# Fitting a minibinder against a Fido domain

A phenylalanine projects from a helix of our target, a Fido domain-containing protein, with leucines nearby and positively charged side chains on either side. Facing it are the strands of a 93-residue minibinder. Every structure and binding effect we discuss is a computed prediction, and none has been measured.

Target sequence: MTALLDEYNAADKHDLHGLAKFHADYEAIHPFQDGNGRTGRLILFKECLKNDIIPFVINDSRKAEYYHALNTAQTKQDYSLLERFFREEQSEYRQQVEGFLPPVKE

Starting binder: RKEPLELDLEVDGREFEFNFEVDPEKEDQAMPVKDEELGVDIMLLRYLWRGGPWIFINIAFRDPVRSVRATARLGDREVSQESNNSSIILVIQ

Co-folded model of the target and the binder:
């Protein structure tokens, strides 16, 4: 865990690829696993915002695809499936919240 | 000073209320809430993002839900979203 955090924190800013890698590495470490991975996904949500990346949910209907992509990242160090999956979920979230940038409150 | 934000969740016909106190002078605010009876993790994040303060509320259920209506109220602003997904992100400014 500490080495993972040190590596992640060495960069000032992360793109979605970097967030996908961190997320996959975080989920591979299970010393405090409770629940269904909600903590790792909550961290992903927070880090998206900190890096000016539009956040997203992981849709229940695509959970099998998410787990496959996560497994591929963890076993083969190939993060491309997970990154693509995140971009697709992000795209759907933007559509789902039409007017995601709602009228600015005066 | 601090502004109250009310989050109402209607989950499978049952209603739940969560209250947050938002500090308009803090740039970063993260307010986690867990409710073990409902099986939900909520994180409210207020962040100066893309030219203005935005509040994002991540609502993550442990178990699948059939229907959720999530409504956030801040001052005279209100946002509501209906979903059958176990995770929801609301946004309000």

The phenylalanine is the target's Phe45. Each step makes two substitutions in the reference, meaning the best binder so far, and they carry forward only if the variant becomes the new reference.

## The central strand and its neighbours

Step 1. Binder Ala60 rests against target Arg38, while binder Gly75 sits in a loop with no lasting contact. In which direction do Ala60Tyr and Gly75Trp push binding?

Result: Nowhere; predicted binding stays about level, and the reference stands. Tyr60 reaches target Arg41 and Leu42 as well as Arg38, and Trp75 finds no partner. Extra contact evidently need not bring a gain.

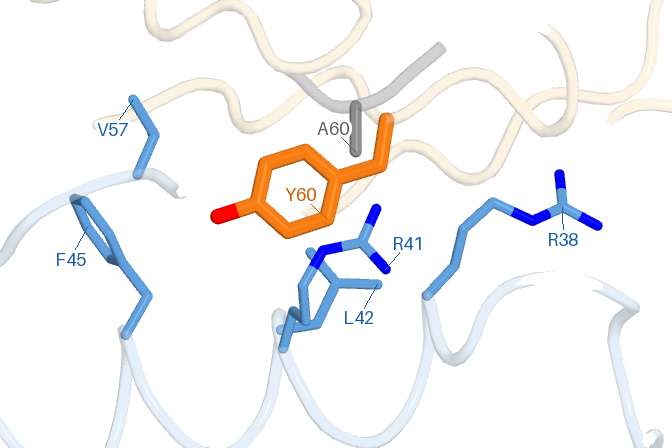
Ala60Tyr, with the old side chain gray, the new one orange, and target residues including Arg38, Arg41 and Leu42 blue. Dashes in these pictures mark polar contacts in a single prediction; the description keeps to bonds found in a majority of the models.

Step 2. On the binder's central strand, Phe56 lies against target Phe45, Leu49 and Pro55, and Ala60 meets target Arg38. Would you say Phe56Ile and Ala60Gly push affinity up or down?

Result: Down, by prediction. Ile56 misses target Pro55, Gly60 makes a backbone hydrogen bond to target Arg38, and the binder shifts. The smaller side chain at 56 probably fills this hydrophobic patch less well, though glycine may also loosen the strand.

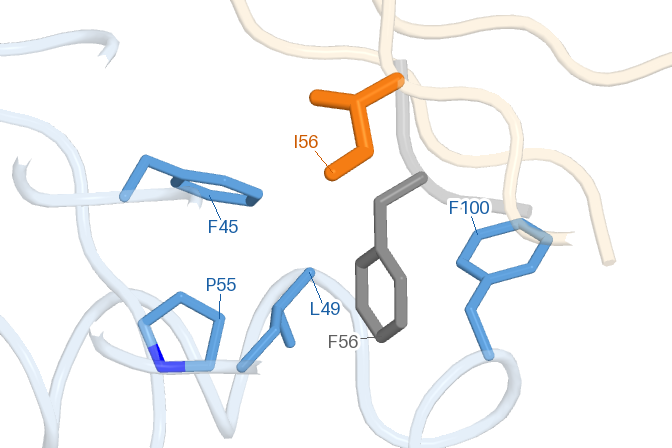
Phe56Ile beside target Phe45, Leu49 and Pro55.

Step 3. Binder Phe56 covers that same patch, whereas binder Arg77, on another strand, has no steady partner. What consequence do Phe56Leu and Arg77Asn have for binding?

Result: Modelled binding becomes weaker. Leu56 also falls short of target Pro55, binder Ile89 loses its backbone hydrogen bond to target Tyr93, and Asn77 stays unengaged. Hydrophobicity alone seems a poor replacement for a broad ring.

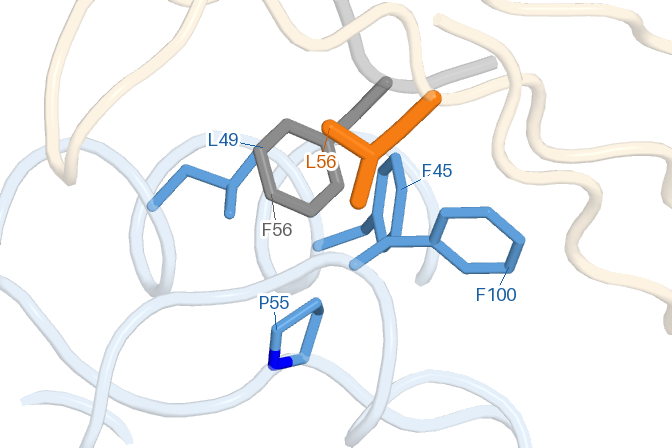
Phe56Leu beside target Phe45, Leu49 and Pro55.

Step 4. Ser87, on the binder's last strand, touches target Val57, while its loop residue Gly75 is free of the target. Which way do Gly75Asp and Ser87Leu push binding?

Result: Neither way to speak of, in the prediction, so we keep the reference. Leu87 retains target Val57 and adds a backbone hydrogen bond to target Gln96; Asp75 makes no steady contact. The binder shifts, trading a salt bridge with target Arg38 for one with Lys46, so gains and losses may cancel.

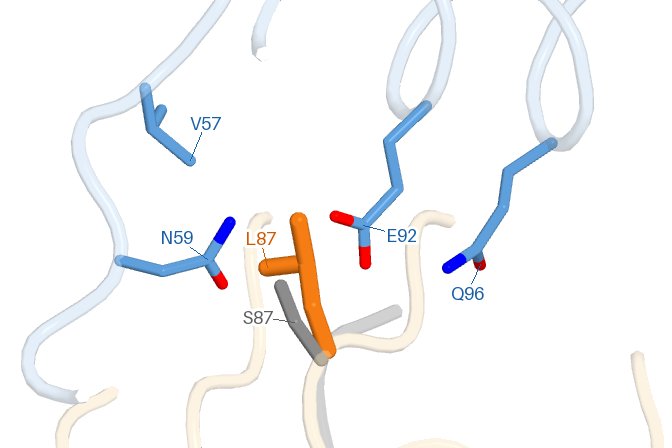
Ser87Leu near target Val57 and Gln96, with the old binder laid onto the new pose.

## The aromatic cluster

Step 5. Along one binder strand, Tyr47 leans on target Leu49 and Lys50, and Trp49 on target Asp52 and Ile54. Do you expect Tyr47Phe and Trp49Tyr to move affinity up or down?

Result: Computed affinity goes down. Phe47 adds target Lys46, while Tyr49 leaves its old partners for target Leu49 and Pro102. The binder moves and its Phe56 loses target Pro55, so disturbed packing nearby may be the cost.

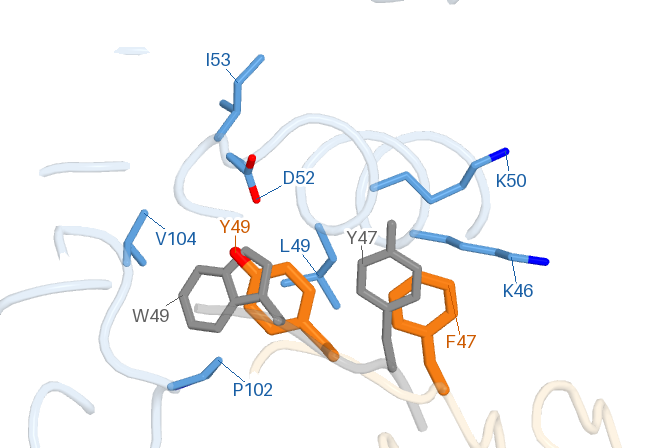
Trp49Tyr and Tyr47Phe among target Lys46, Leu49, Lys50, Asp52 and Pro102.

Step 6. Binder Phe56 contacts target Phe45, Leu49 and Pro55. In a binder loop, Arg62 touches target Arg38 and forms a backbone hydrogen bond to target Asn36. What do Phe56Ser and Arg62Tyr do to binding?

Result: Predicted binding becomes far weaker. Tyr62 preserves the loop's contacts, but Ser56 reaches only target Phe45. A small, polar serine probably leaves much of the oily patch uncovered.

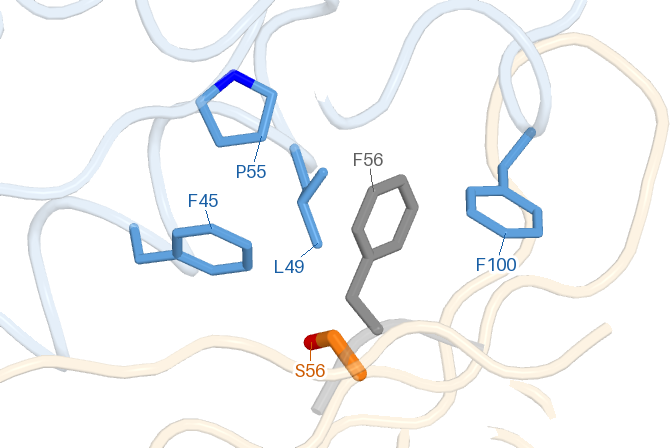
Phe56Ser beside target Phe45, Leu49 and Pro55.

Step 7. The binder still has Trp49 against target Asp52 and Ile54, and Phe56 on the hydrophobic patch. In which direction does swapping the rings, Trp49Phe with Phe56Trp, push binding?

Result: Upward, by prediction, and both substitutions enter the new reference. Trp56 keeps target Phe45, Leu49 and Pro55 and extends to Tyr93 and Leu101. Phe49 keeps its predecessor's partners and adds target Leu49 and Ile53. The larger ring at 56 plausibly helps by spanning two target helices, although we cannot divide the credit.

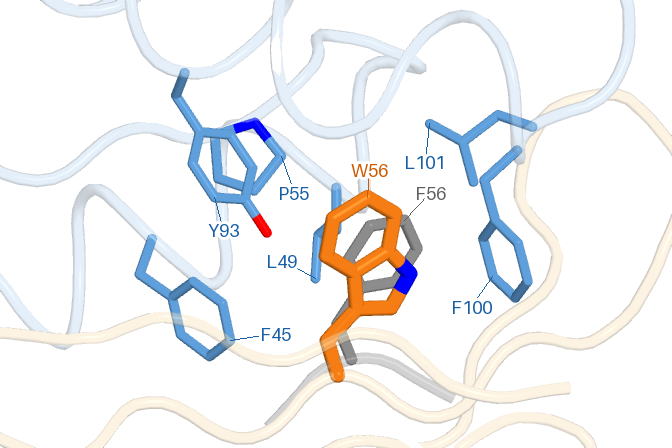
Phe56Trp among target Phe45, Leu49, Pro55, Tyr93 and Leu101.

Step 8. Binder Trp54, on the central strand, lies against target Phe100, Leu101 and Pro102; binder Ile88, on the last strand, just grazes target Val57. What is your view of Trp54Phe with Ile88Trp: affinity up or down?

Result: Down, as modelled. Both positions keep their contacts, but binder Trp56 loses target Tyr93. That indirect loss may matter, since the local contacts offer no explanation.

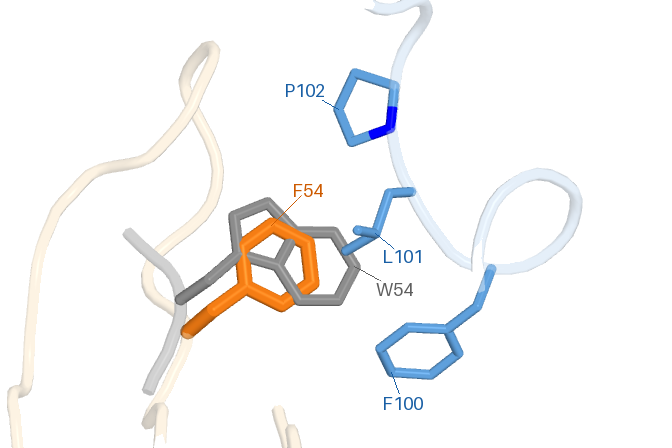
Trp54Phe beside target Phe100, Leu101 and Pro102.

## The polar flank and the adjoining core

Step 9. On one binder strand, Asp41 forms a salt bridge with target Arg38, and Met43 rests on target Leu42. What follows for binding from Asp41Leu and Met43Glu?

Result: Binding is predicted to become far weaker. Leu41 touches target Arg38 and Leu42 but cannot pair with a charge, and Glu43 leaves Leu42 for a salt bridge with target Lys46. Binder Trp56 also loses target Tyr93. The new charge pair apparently cannot repay these losses.

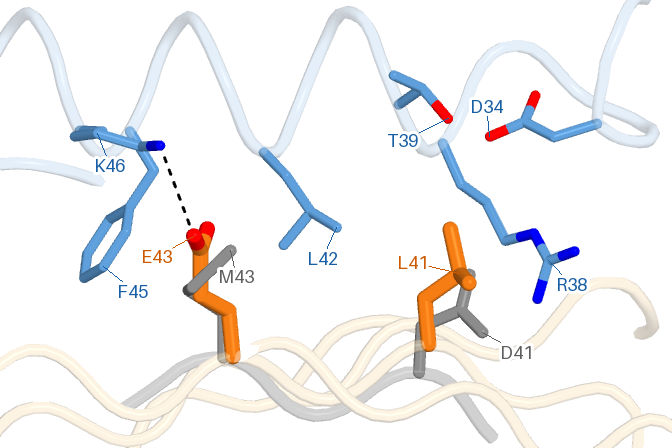
Asp41Leu and Met43Glu near target Arg38, Leu42 and Lys46.

Step 10. Binder strand residue Val40 only brushes target Arg38, while binder Trp56 spans the patch from target Phe45 to Leu101. Where do Val40Asp and Trp56Phe push binding?

Result: Steeply downward in the prediction, with no reliable bound arrangement to inspect. The smaller ring may surrender reach, but the starting binder manages with Phe56, so aspartate, a poor strand former, is also suspect.

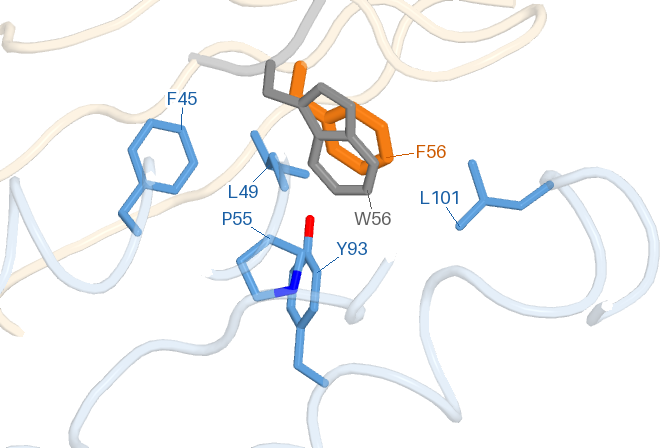
Trp56Phe near target Phe45, Tyr93 and Leu101, with the variant laid onto the earlier design's pose.

Step 11. The binder's loop residue Arg62 touches target Arg38, and its strand residue Gln81 hydrogen-bonds to target Gln96. Would you guess that Arg62Lys and Gln81Asp raise or lower affinity?

Result: They lower computed affinity. Lys62 keeps target Arg38 and makes a backbone hydrogen bond to target Asn36, but Asp81 has no lasting partner, perhaps because it is too short. Contacts from binder Trp56 and Ile89 to target Tyr93 also suffer.

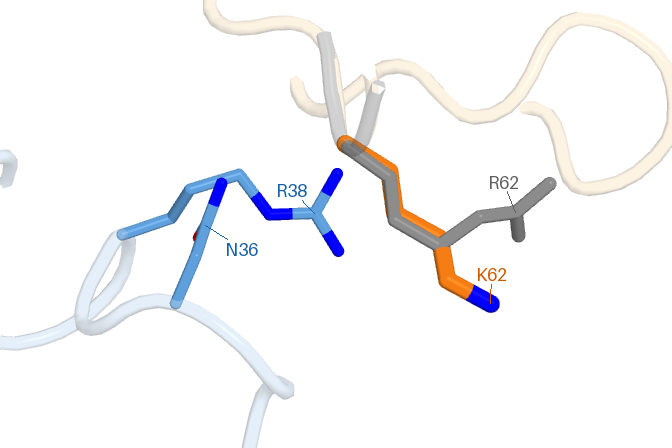
Arg62Lys beside target Asn36 and Arg38.

Step 12. In a binder loop, Asn85 touches target Asn59 and hydrogen-bonds to the backbone of target Asp60; binder Ile92, on the last strand, has no steady contact. What consequence do Asn85Gln and Ile92His have?

Result: Modelled binding becomes much weaker. Gln85 touches target Val57 and bonds to Asn59 instead, and binder Ser86 loses its own hydrogen bonds to target Asp60. His92 stays unengaged. The longer amide may misalign the loop, though an effect of His92 on the fold is possible.

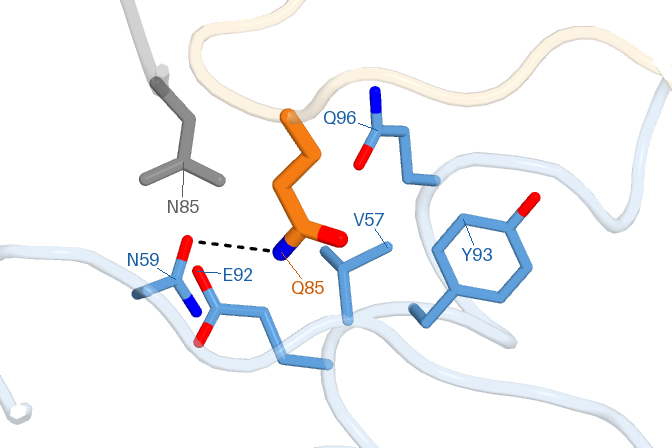
Asn85Gln near target Val57 and Asn59, with the old binder laid onto the new pose.

Step 13. Binder Met43 sits on target Leu42, and binder Trp56 on the patch around target Phe45. In which direction do Met43Ile and Trp56Leu push binding?

Result: Far downward, by prediction, and the binder cannot be placed with confidence. Losing the ring is a plausible cause, given the earlier leucine at 56, but branched Ile43 may contribute.

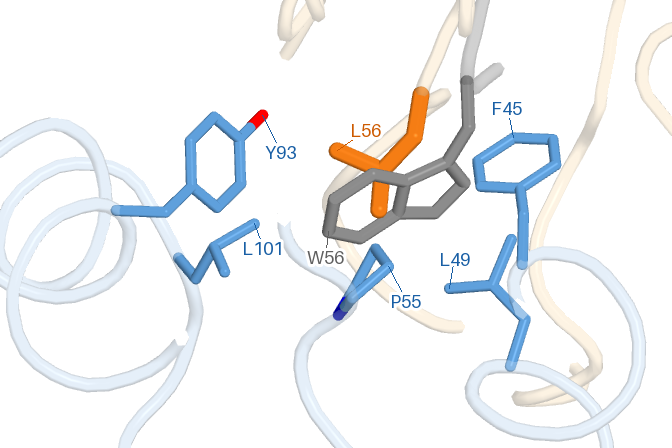
Trp56Leu near target Phe45, Pro55 and Tyr93, with the variant laid onto the earlier design's pose.

## The C-terminal strand and its surroundings

Step 14. Binder Ile89 nestles against target Phe45, Pro55, Phe56, Val57 and Tyr93, with a backbone hydrogen bond to that tyrosine. Binder Met43 meets target Leu42. Do you think Met43Gln and Ile89Val send affinity up or down?

Result: Predicted affinity falls sharply. Gln43 still touches target Leu42, while Val89 retains only target Phe45. Lost packing in this pose may be responsible, or a polar amide facing a leucine; we cannot conclude that position 89 always needs bulk.

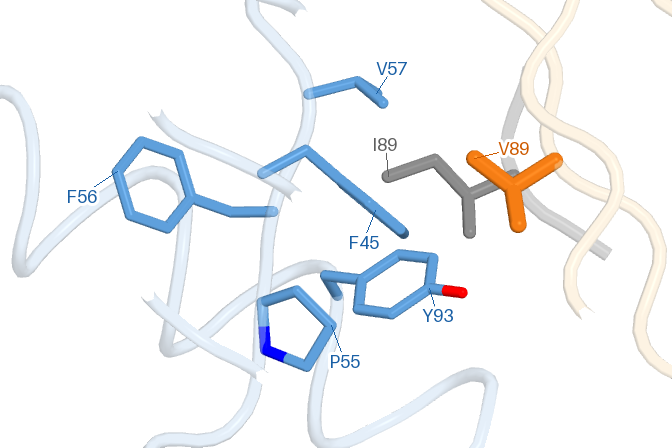
Ile89Val among target Phe45, Pro55, Phe56, Val57 and Tyr93.

Step 15. Binder Trp56 covers the central patch, including target Tyr93, which binder Leu90 merely skims. What do Trp56Val and Leu90Ile mean for binding?

Result: Computed binding becomes far weaker. Val56 touches only target Phe45, Ile90 has no steady contact, and binder Tyr47 and Phe49 lose some of theirs. Valine is probably too small to support the aromatic cluster.

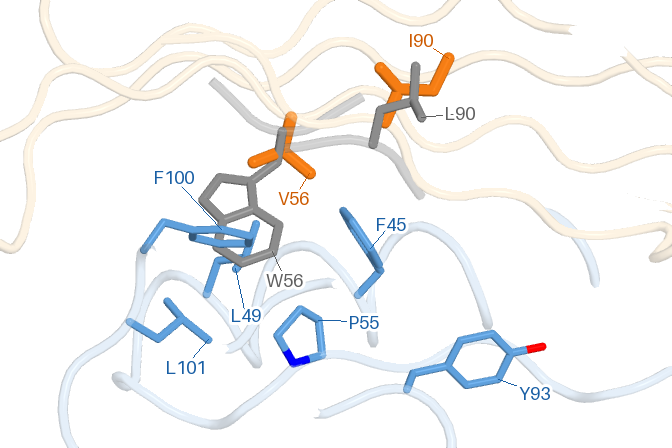
Trp56Val and Leu90Ile near target Phe45, Tyr93 and Phe100.

Step 16. Binder Val91 lies against target Val97 and Phe100, and binder Val40 grazes target Arg38. Which way do Val40Pro and Val91Leu push binding?

Result: Strongly downward, as predicted, leaving no trustworthy pose and so no contacts to explain it. Proline lacks the backbone hydrogen used in strand pairing and may damage the sheet, though crowding by Leu91 is also possible.

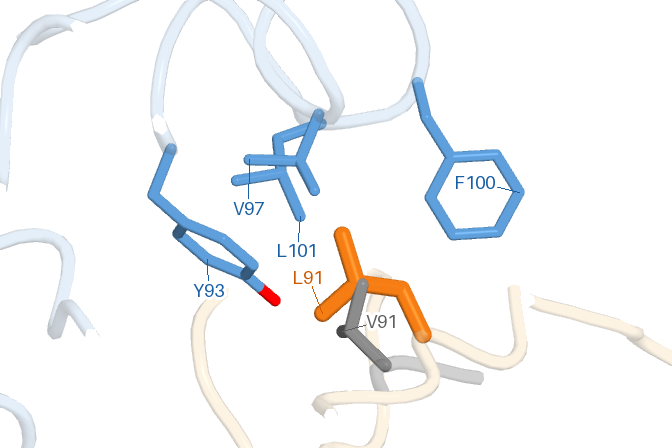
Val91Leu near target Val97 and Phe100, with the variant laid onto the earlier design's pose.

Step 17. Binder Ala60 touches target Arg38, and binder Ile89 sits among target Phe45, Pro55, Phe56, Val57 and Tyr93. What is your opinion of Ala60His with Ile89Ala: affinity up or down?

Result: Up, in the prediction, and this variant becomes the reference. The binder settles into a shifted pose, with His60 against target Asp60. Ala89 touches target Tyr93 and makes a backbone hydrogen bond to target Gln96, while binder Asp28 gains a salt bridge with target Lys46. Some packing is lost, including binder Met43 on target Leu42. Together, the substitutions may permit a better overall seating, but neither can claim it alone.

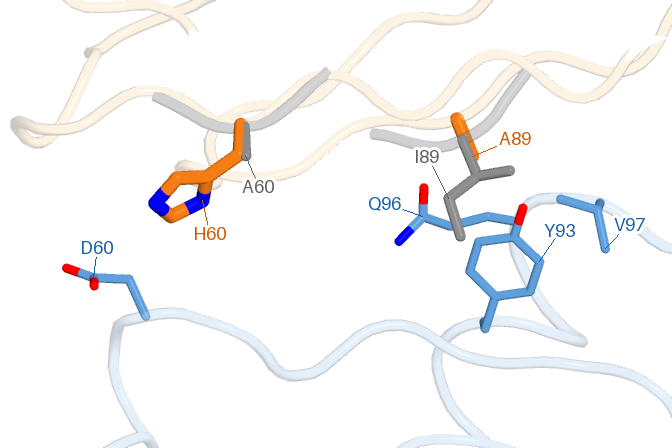
Ile89Ala and Ala60His near target Asp60, Tyr93 and Gln96, with the old binder laid onto the new pose.

Step 18. Binder Trp54 now rests on target Leu101 and Pro102, and the binder's loop residue Ser86 has no lasting partner. What consequence do Trp54Tyr and Ser86Arg have for binding?

Result: Essentially none is predicted, and the reference stands. Tyr54 keeps both partners, suggesting that another aromatic ring can serve, while Arg86 only brushes target Asp60 and Ser61. Added packing elsewhere may offset the loss of binder Asp41's salt bridge with target Arg38.

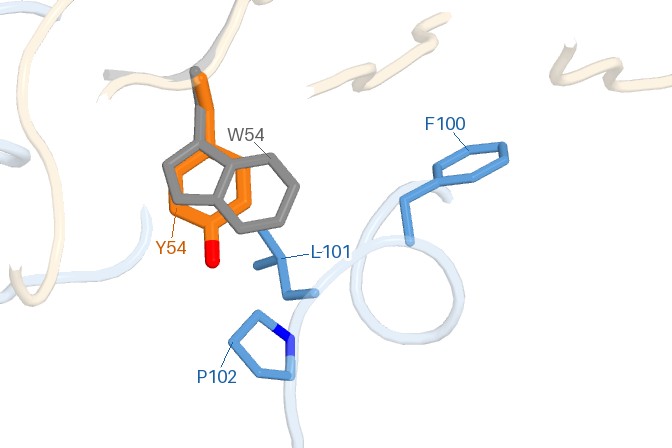
Trp54Tyr beside target Phe100, Leu101 and Pro102.

## The interface as a whole

The best design is that of step 17, carrying Trp49Phe, Phe56Trp, Ala60His and Ile89Ala. It is predicted to bind far better than the starting binder, and its interface is modelled with confidence.

Final binder: RKEPLELDLEVDGREFEFNFEVDPEKEDQAMPVKDEELGVDIMLLRYLFRGGPWIWINIHFRDPVRSVRATARLGDREVSQESNNSSIALVIQ

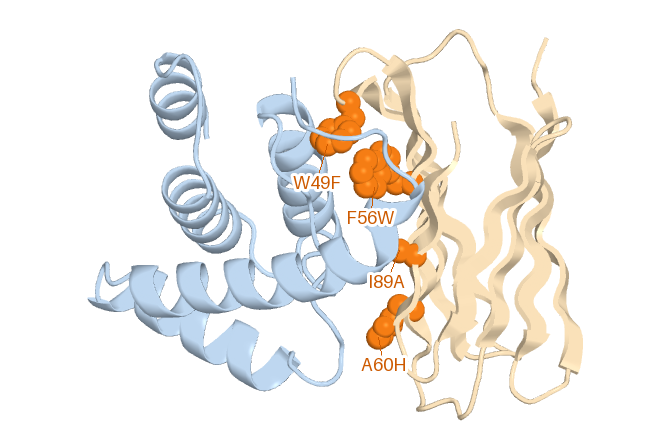
The whole final complex, with the target pale blue, the binder pale orange and the side chains that differ from the start as orange spheres.

What, then, does this target want? The predictions favor a large aromatic side chain at binder position 56, where tryptophan spans target Phe45, Leu49, Pro55, Tyr93 and Leu101. Every variant that shrinks this residue fares worse, although each carries a second substitution. Rings at binder positions 47, 49 and 54 surround it, covering the target from Lys46 to Pro102.

Along the binder's C-terminal strand, the favored design has a small Ala89, together with His60 on the central strand, and places hydrophobic Leu90 and Val91 against target Phe100. Around the rim, binder Asp28, Asp41 and Arg50 pair with target Lys46, Arg38 and Asp52, respectively, while binder Asn58, Gln81 and Ser87 hydrogen-bond to target Tyr93, Gln96 and Asn59.

The predictions argue against small or aliphatic residues at binder position 56 and, more tentatively, against aspartate or proline at 40 and polar replacements at 43. They also give no automatic reward for extra contacts, so judge each side chain by how the whole binder sits with it in place.